Student: The target is 6-carboxy-5,6,7,8-tetrahydropterin synthase from Lactococcus garvieae.

Target sequence: MKRIYRLKFYINASHAIRWEKGIGQKHNHTWEIVCEFKGLNDKFISFFEAEKVVRNILDKFEGTYLNETPTFQNINPTLENVTEVFFERLSQDIKKVDGQLVQVEIAEKPTHIFRIEAEDDL

Starting minibinder: DLERLEETFSKLVDVLIKIDPSYKEDYNDDREFFREIAEDDGDPRQLISMSKFLVDSGKDVLKENNAEGSPEATEALKELKEAAAALEAEYQ

Co-folded model of the target and the binder:
């Protein structure tokens, strides 16, 4: 039996994809972010506390042009890379509330979703 | 009033698409997300955030297209900004 907590968030941010010889068209998106957690050692975690952890990370990007944020000056802000950055940061921060990150999904549009899953514990 | 916010959001989307059709897909996707959020939990904070972002990013679209003088766009921006502020005040 797995006990999974699922939280959904939205942020608003713009981005443009960098190419070898320039920068692509700027796109304005609402981004849907779905996070799944389990408790470390099967502990119960608070939805409220987990939400605060996620929001603390997301607030750095809300309302921004990602390309001009410190994070994405040196990282091309593709859907895949945005998802990876968020996955890595949340993996560390959720431990503060006895959580372990299971997966993150991010959609830059309703029909395009990228997902990163944590590797299984063995 | 959530209904007023949705009406003014959609109006500004339509105006911006007319000014710069290259944003058509982005704005139609945002309209779909707006509808989904409104139907699922009705949390006005997310819808207010989307609306504020559309106002701010919409001003940039006008600037990029030399359309800052458009009376239609100016009115649509104002209406959405006012609707968002009114709803935000209600949620304090």
């Amino acid at each position: 039996m797995k006990r999974i907590y699922r939280l959904k968030f939205y942020i608003n941010a713009s981005h443009a994809i960098r190419w070898e010889k320039g920068i692509g068209q700027k796109h304005n998106h609402t981004w849907e972010i779905v996070c799944e957690f389990k408790g470390l050692n099967d502990k119960f975690i608070s939805f409220f506390e987990a939400e605060k952890v996620v929001r603390n990370i997301l607030d750095k990007f809300e309302g921004t042009y990602l390309n001009e944020t410190p994070t994405f000056q040196n990282i091309n802000p593709t859907l895949e890379n945005v998802t990876e950055v968020f996955f890595e940061r949340l993996s560390q921060d959720i431990k503060k509330v006895d959580g372990q990150l299971v997966q993150v999904e991010i959609a830059e549009k309703p029909t395009h979703i990228f997902r990163i899953e944590a590797e299984d514990d063995l | 009033d959530l209904e007023r916010l949705e009406e003014t959001f959609s109006k500004l989307v339509d105006v911006l698409i007319k000014i710069d059709p290259s944003y058509k897909e982005d704005y139609n996707d945002d309209r779909e997300f707006f509808r989904e959020i409104a139907e699922d939990d009705g949390d006005p904070r997310q819808l207010i955030s989307m609306s504020k972002f559309l106002v701010d990013s919409g001003k940039d679209v006008l600037k990029e297209n030399n359309a800052e003088g458009s009376p239609e766009a100016t009115e649509a921006l104002k209406e959405l900004k006012e609707a968002a502020a009114a709803l935000e005040a209600e949620y304090q």

Tutor: All structures and outcomes here are computed predictions, with no experimental check.

Student: The first step is Q46M, in binder helix 3. What happens?

Tutor: Predicted affinity is lower. Gln46 rests against the target's Tyr10, and with methionine the binder cannot be placed reliably. The polar amide may matter, but the contacts do not show how. The starting design remains the reference.

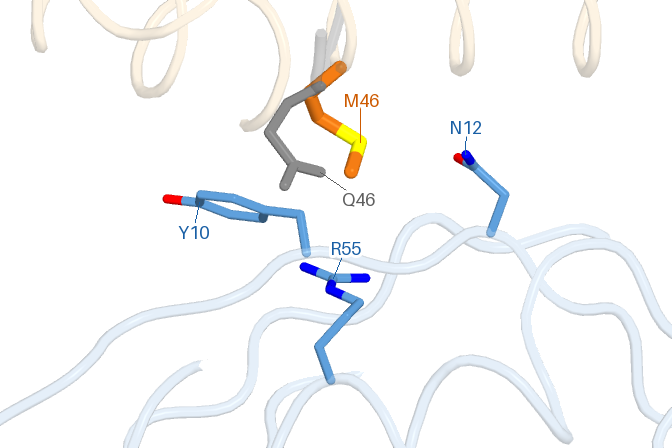
Q46M near target Tyr10, Asn12 and Arg55, with the old side chain gray, the new one orange and target residues blue. Here and below, any dashes link polar atoms that lie close in one sampled model; the text counts only contacts that most of the models share.

Student: What about S57Q+D60W, further along that helix?

Tutor: The pair is predicted to weaken binding and is dropped. Ser57 only grazes the target's Asn28, while Asp60 forms a salt bridge with its Lys26. Tryptophan cannot supply that negative charge, though with both residues enlarged and the resulting pose uncertain, neither can be singled out.

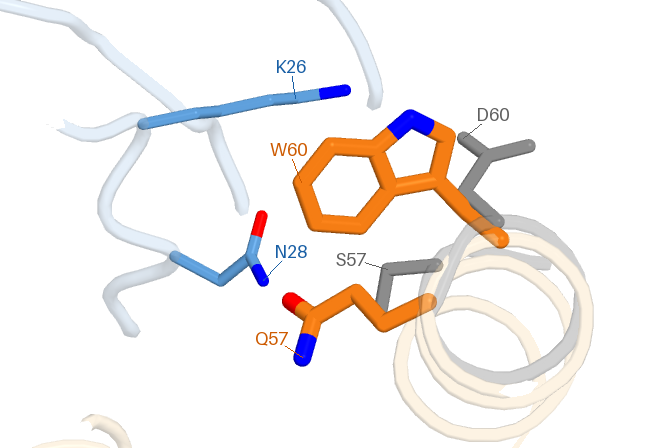
S57Q+D60W with target Lys26 and Asn28.

Student: And I37M+D40K, in helix 2?

Tutor: Predicted affinity falls, so the reference stays. Methionine lies against the target's Tyr10 as isoleucine does. Asp40 sits at the edge of the target's Lys8, whereas Lys40 finds no lasting partner. Repulsion between the lysines may contribute, and a new salt bridge from binder Asp29 to target Lys109 does not compensate.

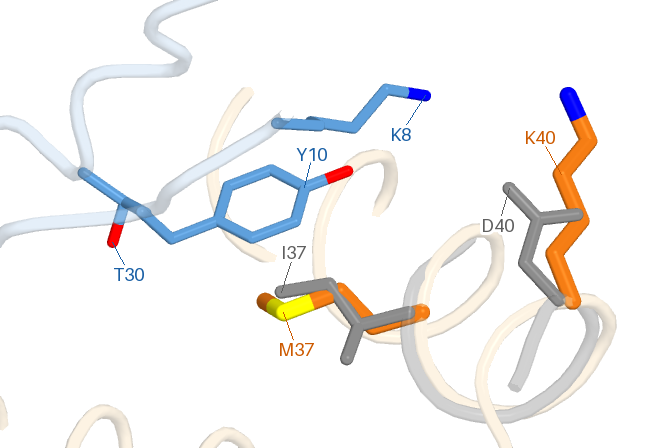
I37M+D40K with target Lys8, Tyr10 and Thr30.

Student: How does F53H fare?

Tutor: It is predicted to weaken binding greatly and is discarded. From helix 3, Phe53 covers the target's Asn12, Ala13 and Gly63. Histidine gives no dependable pose, perhaps because a smaller, more polar ring covers that surface poorly.

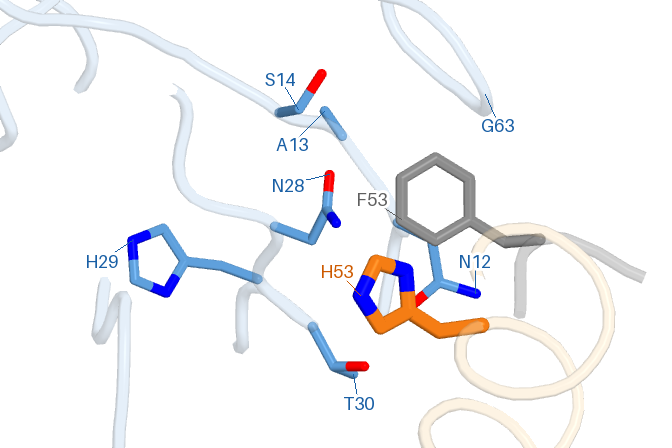
F53H with target residues including Asn12, Ala13 and Gly63.

Student: Next is Y23Q+E32A.

Tutor: Predicted affinity is much lower, and the reference holds. Tyr23, in the loop before helix 2, leans on the target's Asn28, and the binder's Glu32 lies against target Pro110. Both substitutions remove packing surface, but the variant's placement is too uncertain to tell which matters.

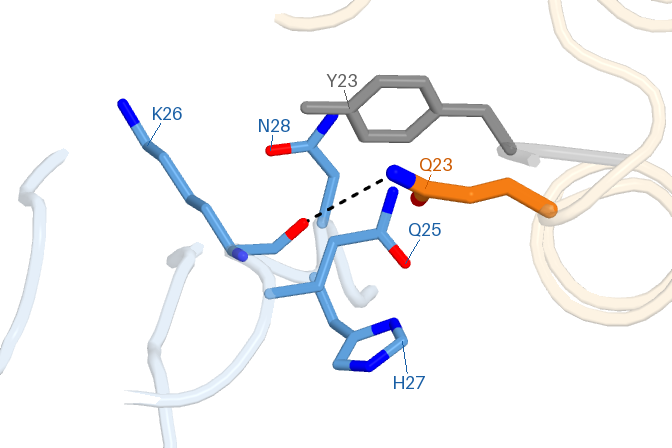
Y23Q beside target Gln25, Lys26, His27 and Asn28.

Student: What does Y23N+D29E do?

Tutor: This pair is also predicted to weaken binding sharply and is set aside. It removes the same ring and lengthens Asp29, which fits against the target's Lys109 and Pro110 from helix 2. No trustworthy pose emerges, and either substitution could be responsible.

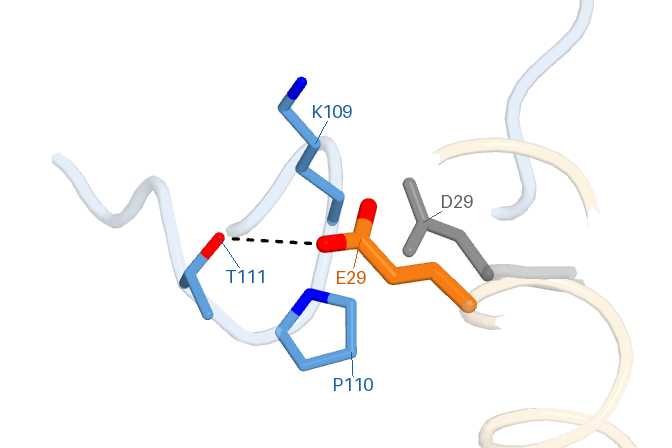
D29E beside target Lys109, Pro110 and Thr111.

Student: And Y23Q+M50T?

Tutor: Predicted affinity is about the same, so the reference is kept. Gln23 only brushes target residues 25 to 27, and binder Asp26 loses its packing on target His27 and its hydrogen bond to the Asn28 backbone. In helix 3, Met50 lies on the target's Thr30, whereas Thr50 packs against and hydrogen bonds to its Asn12. Gains may offset losses, and evidently glutamine at 23 is not always costly.

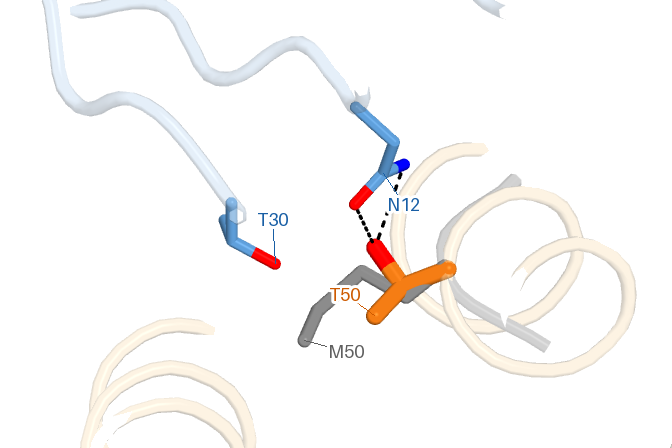
M50T with target Asn12 and Thr30.

Student: What comes of D40E+S49R?

Tutor: Predicted affinity is much higher, and this becomes the reference. Asp40 hardly reaches the target's Lys8, but the longer glutamate forms a salt bridge with it. In helix 3, Ser49 skims the target's Asn12 and Glu62, while arginine bridges to Glu62, despite approaching the like-charged Arg55. Binder Asp26 also gains packing on target Asn28. Reaching opposite charges plausibly explains the gain, though neither substitution is tested alone.

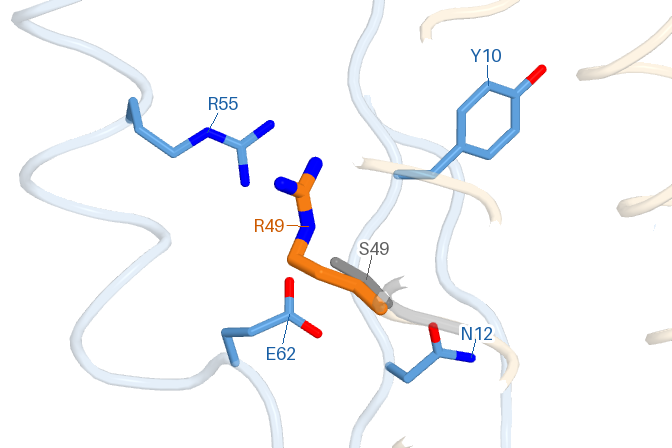
S49R with target Tyr10, Asn12, Arg55 and Glu62.

Student: From there, Y27N+M50H?

Tutor: Binding is predicted to weaken substantially, so neither is kept. Tyr27 in helix 2 hydrogen bonds to the target's Asn28, which the shorter asparagine may not reach. Histidine puts a rigid ring where flexible Met50 meets target Thr30. Without a reliable pose, both explanations are tentative.

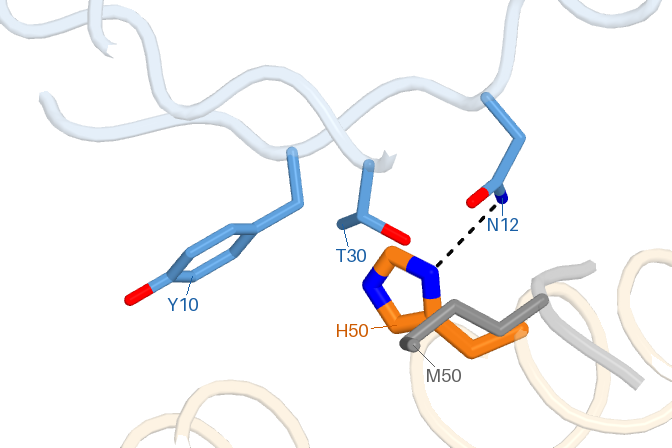
M50H with target Tyr10, Asn12 and Thr30.

Student: What about Y23H alone?

Tutor: Predicted affinity drops steeply, and the reference stands. Tyr23 rests on the target's Asn28, but histidine instead meets its Gln25 and hydrogen bonds to the Lys26 backbone. Binder Asp26 and Tyr27 also lose their hold on Asn28, although Phe53 gains contact there. That rearrangement may be the cost.

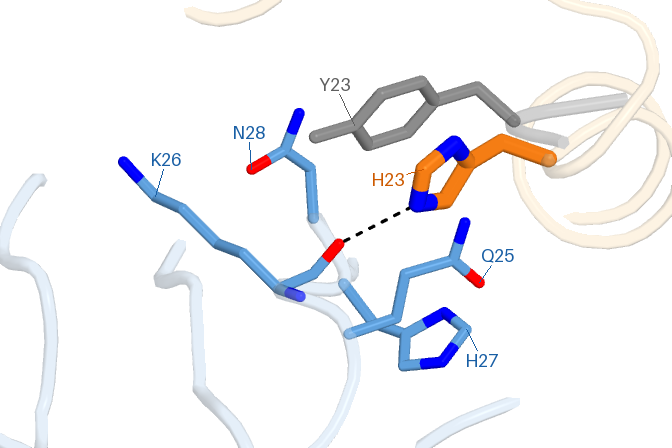
Y23H beside target Gln25, Lys26, His27 and Asn28.

Student: Then E36L+F53I?

Tutor: It is predicted to weaken binding markedly and is dropped, with the pose left in doubt. Leucine removes the negative charge of Glu36, in helix 2, from beside the target's Glu32, which ought to ease repulsion. Isoleucine, however, gives up the ring over target Asn12, Ala13 and Gly63. Given F53H, that is the likelier cause.

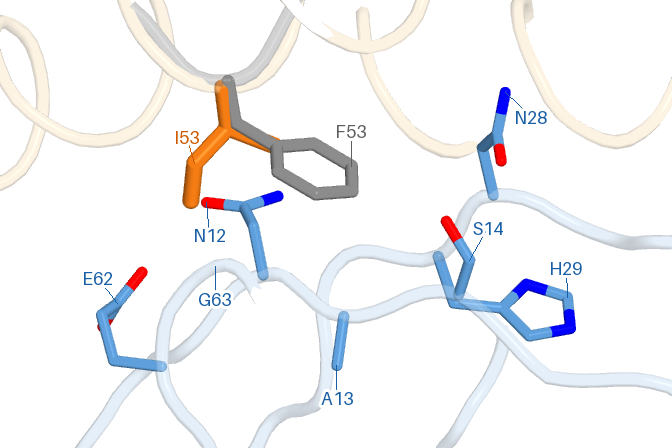
F53I laid onto the earlier design's pose, with target residues including Asn12, Ala13 and Gly63.

Student: How about E36R+D56K?

Tutor: The pair is predicted to strengthen binding and becomes the reference. Arg36 removes the same like-charge pairing and lies against the target's Pro110. In helix 3, Asp56 has no stable partner, while lysine can donate a hydrogen bond to the backbone of target Gly63. Either could help.

Elsewhere, binder Asp29 gains a salt bridge to target Lys109, Tyr23 shifts toward target Gln25 and Lys26, and both Tyr23 and Asp26 let go of Asn28. Losing those Asn28 contacts therefore cannot by itself explain Y23H.

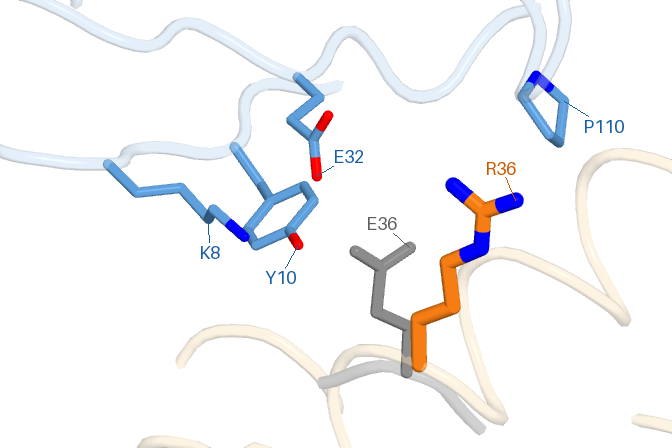
E36R with target Lys8, Tyr10, Glu32 and Pro110.

Student: What does M50P do?

Tutor: Predicted affinity is far lower, so methionine stays. In this reference Met50 only lightly touches the target's Asn12 and Thr30, and proline retains just the touch on Asn12. The salt bridge to target Lys8 passes from binder Glu40 to Asp41, and binder Asp30 gains hydrogen bonds to Thr30. Proline lacks the backbone NH a helix needs, so distortion of helix 3 is a likelier explanation than lost contact.

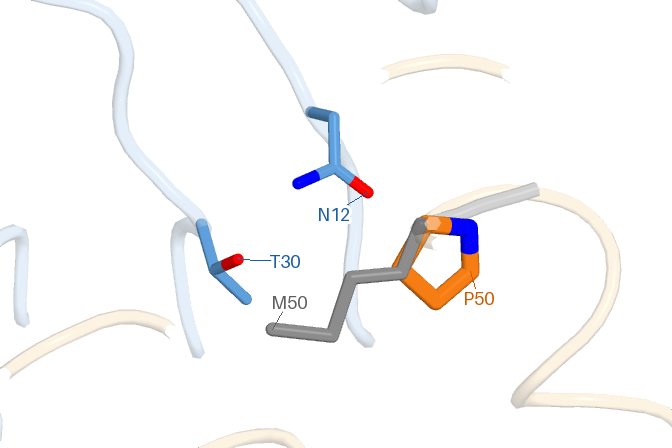
M50P with target Asn12 and Thr30.

Student: And D29E by itself?

Tutor: It is predicted to weaken binding considerably and is not kept. Glutamate preserves the packing on target Lys109 and Pro110 and the salt bridge to Lys109. Binder Arg36 leaves Pro110, while Tyr23 moves back from Gln25 and Lys26 to target Asn28, joined by Asp26 and Tyr27. These shifts do not clearly explain so large a loss.

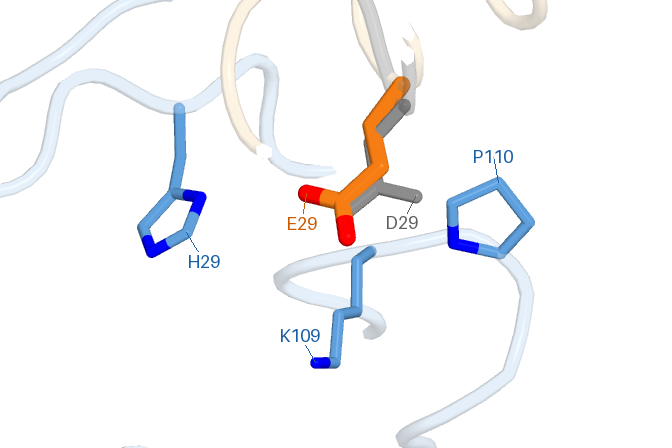
D29E with target His29, Lys109 and Pro110.

Student: What about its neighbour, D30M?

Tutor: Predicted affinity is higher, making this the new reference. Binder Asp30 now only skirts target Asn28, His29 and Thr30, whereas methionine settles against His29. A flexible nonpolar side chain probably suits that ring better than a charge with no firm partner. Binder Tyr23 leaves Gln25 and Lys26 and returns with Asp26 to target Asn28, while Asp29 loses its salt bridge to Lys109.

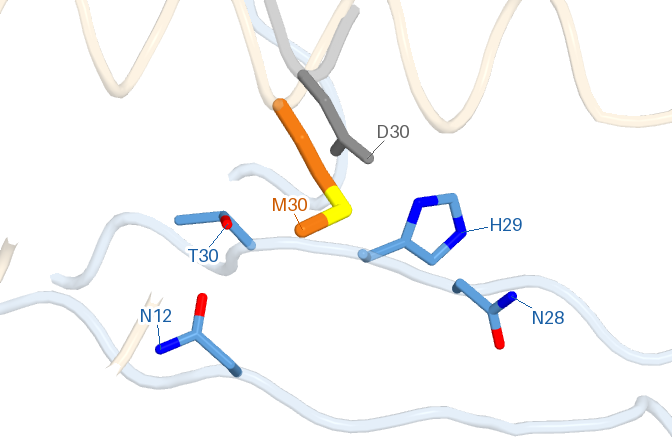
D30M with target Asn12, Asn28, His29 and Thr30.

Student: Next, K63E in helix 3?

Tutor: Predicted affinity is essentially unchanged, and lysine stays. Neither side chain makes lasting contact with the target, which probably explains why reversing the charge matters so little.

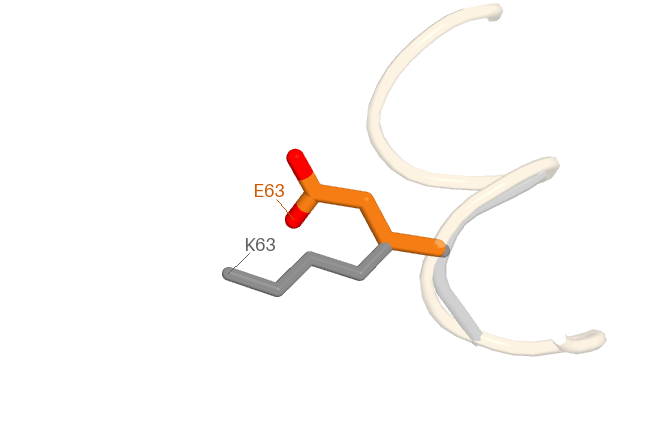
K63E, with no target residue close enough to be drawn.

Student: And E25L+Y27S, in helix 2?

Tutor: Predicted affinity is much lower, so the reference is retained. Glu25 forms a salt bridge with the target's Lys109, and Tyr27 hydrogen bonds to its Asn28. Leucine has no charge, serine has little reach, and neither keeps a stable contact. Their shares of the loss cannot be separated.

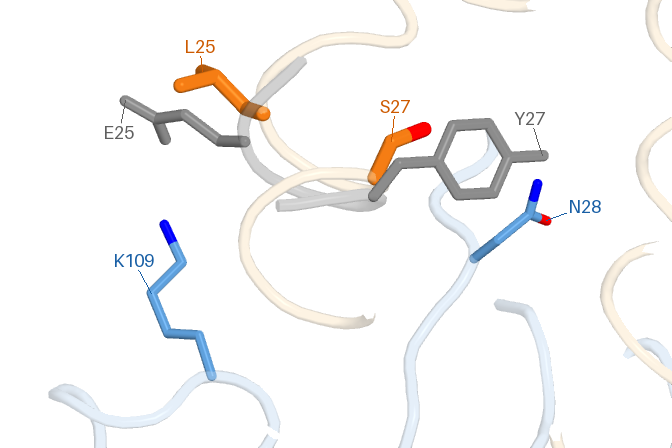
E25L+Y27S with target Asn28 and Lys109.

Student: Which design comes out best overall?

Tutor: The one carrying D30M+E36R+D40E+S49R+D56K. Its predicted affinity is much higher than the starting design's, and its interface is modelled with confidence.

Final sequence: DLERLEETFSKLVDVLIKIDPSYKEDYNDMREFFRRIAEEDGDPRQLIRMSKFLVKSGKDVLKENNAEGSPEATEALKELKEAAAALEAEYQ

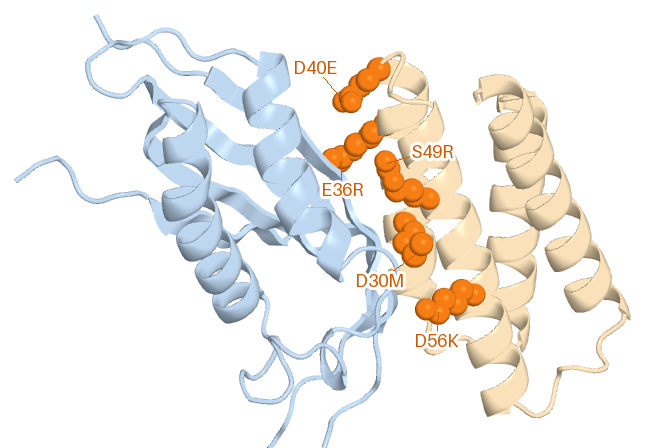
The whole final complex, with the target pale blue, the binder pale orange and side chains that differ from the start as orange spheres.

Student: So what does this target want from a binder?

Tutor: The predictions favor nonpolar packing from helices 2 and 3, bordered by well-placed charges. Binder Phe53 covers target Asn12, Ala13 and Gly63, and Met30 meets His29. Phe33, never varied, spans target Tyr10, Thr30, Glu32, Lys109 and Pro110, with binder Ile37 and Gln46 also on Tyr10. Around the target's Asn28, they favor tyrosines at binder positions 23 and 27, alongside Asp26.

Acidic binder residues at 25, 40 and 60 pair with target Lys109, Lys8 and Lys26. Long basic residues appear to suit 36, 49 and 56, although those arrive in pairs, and in the final model Arg49 packs against target Glu62 without a salt bridge and Arg36 has no firm contact.

The predictions argue against histidine at binder position 23 or 53, methionine at 46, proline at 50 and, less certainly, substitutions that remove the acidic partners of the target's lysines. Length matters as well as charge: they favor glutamate at 40, together with Arg49, but the shorter aspartate at 29.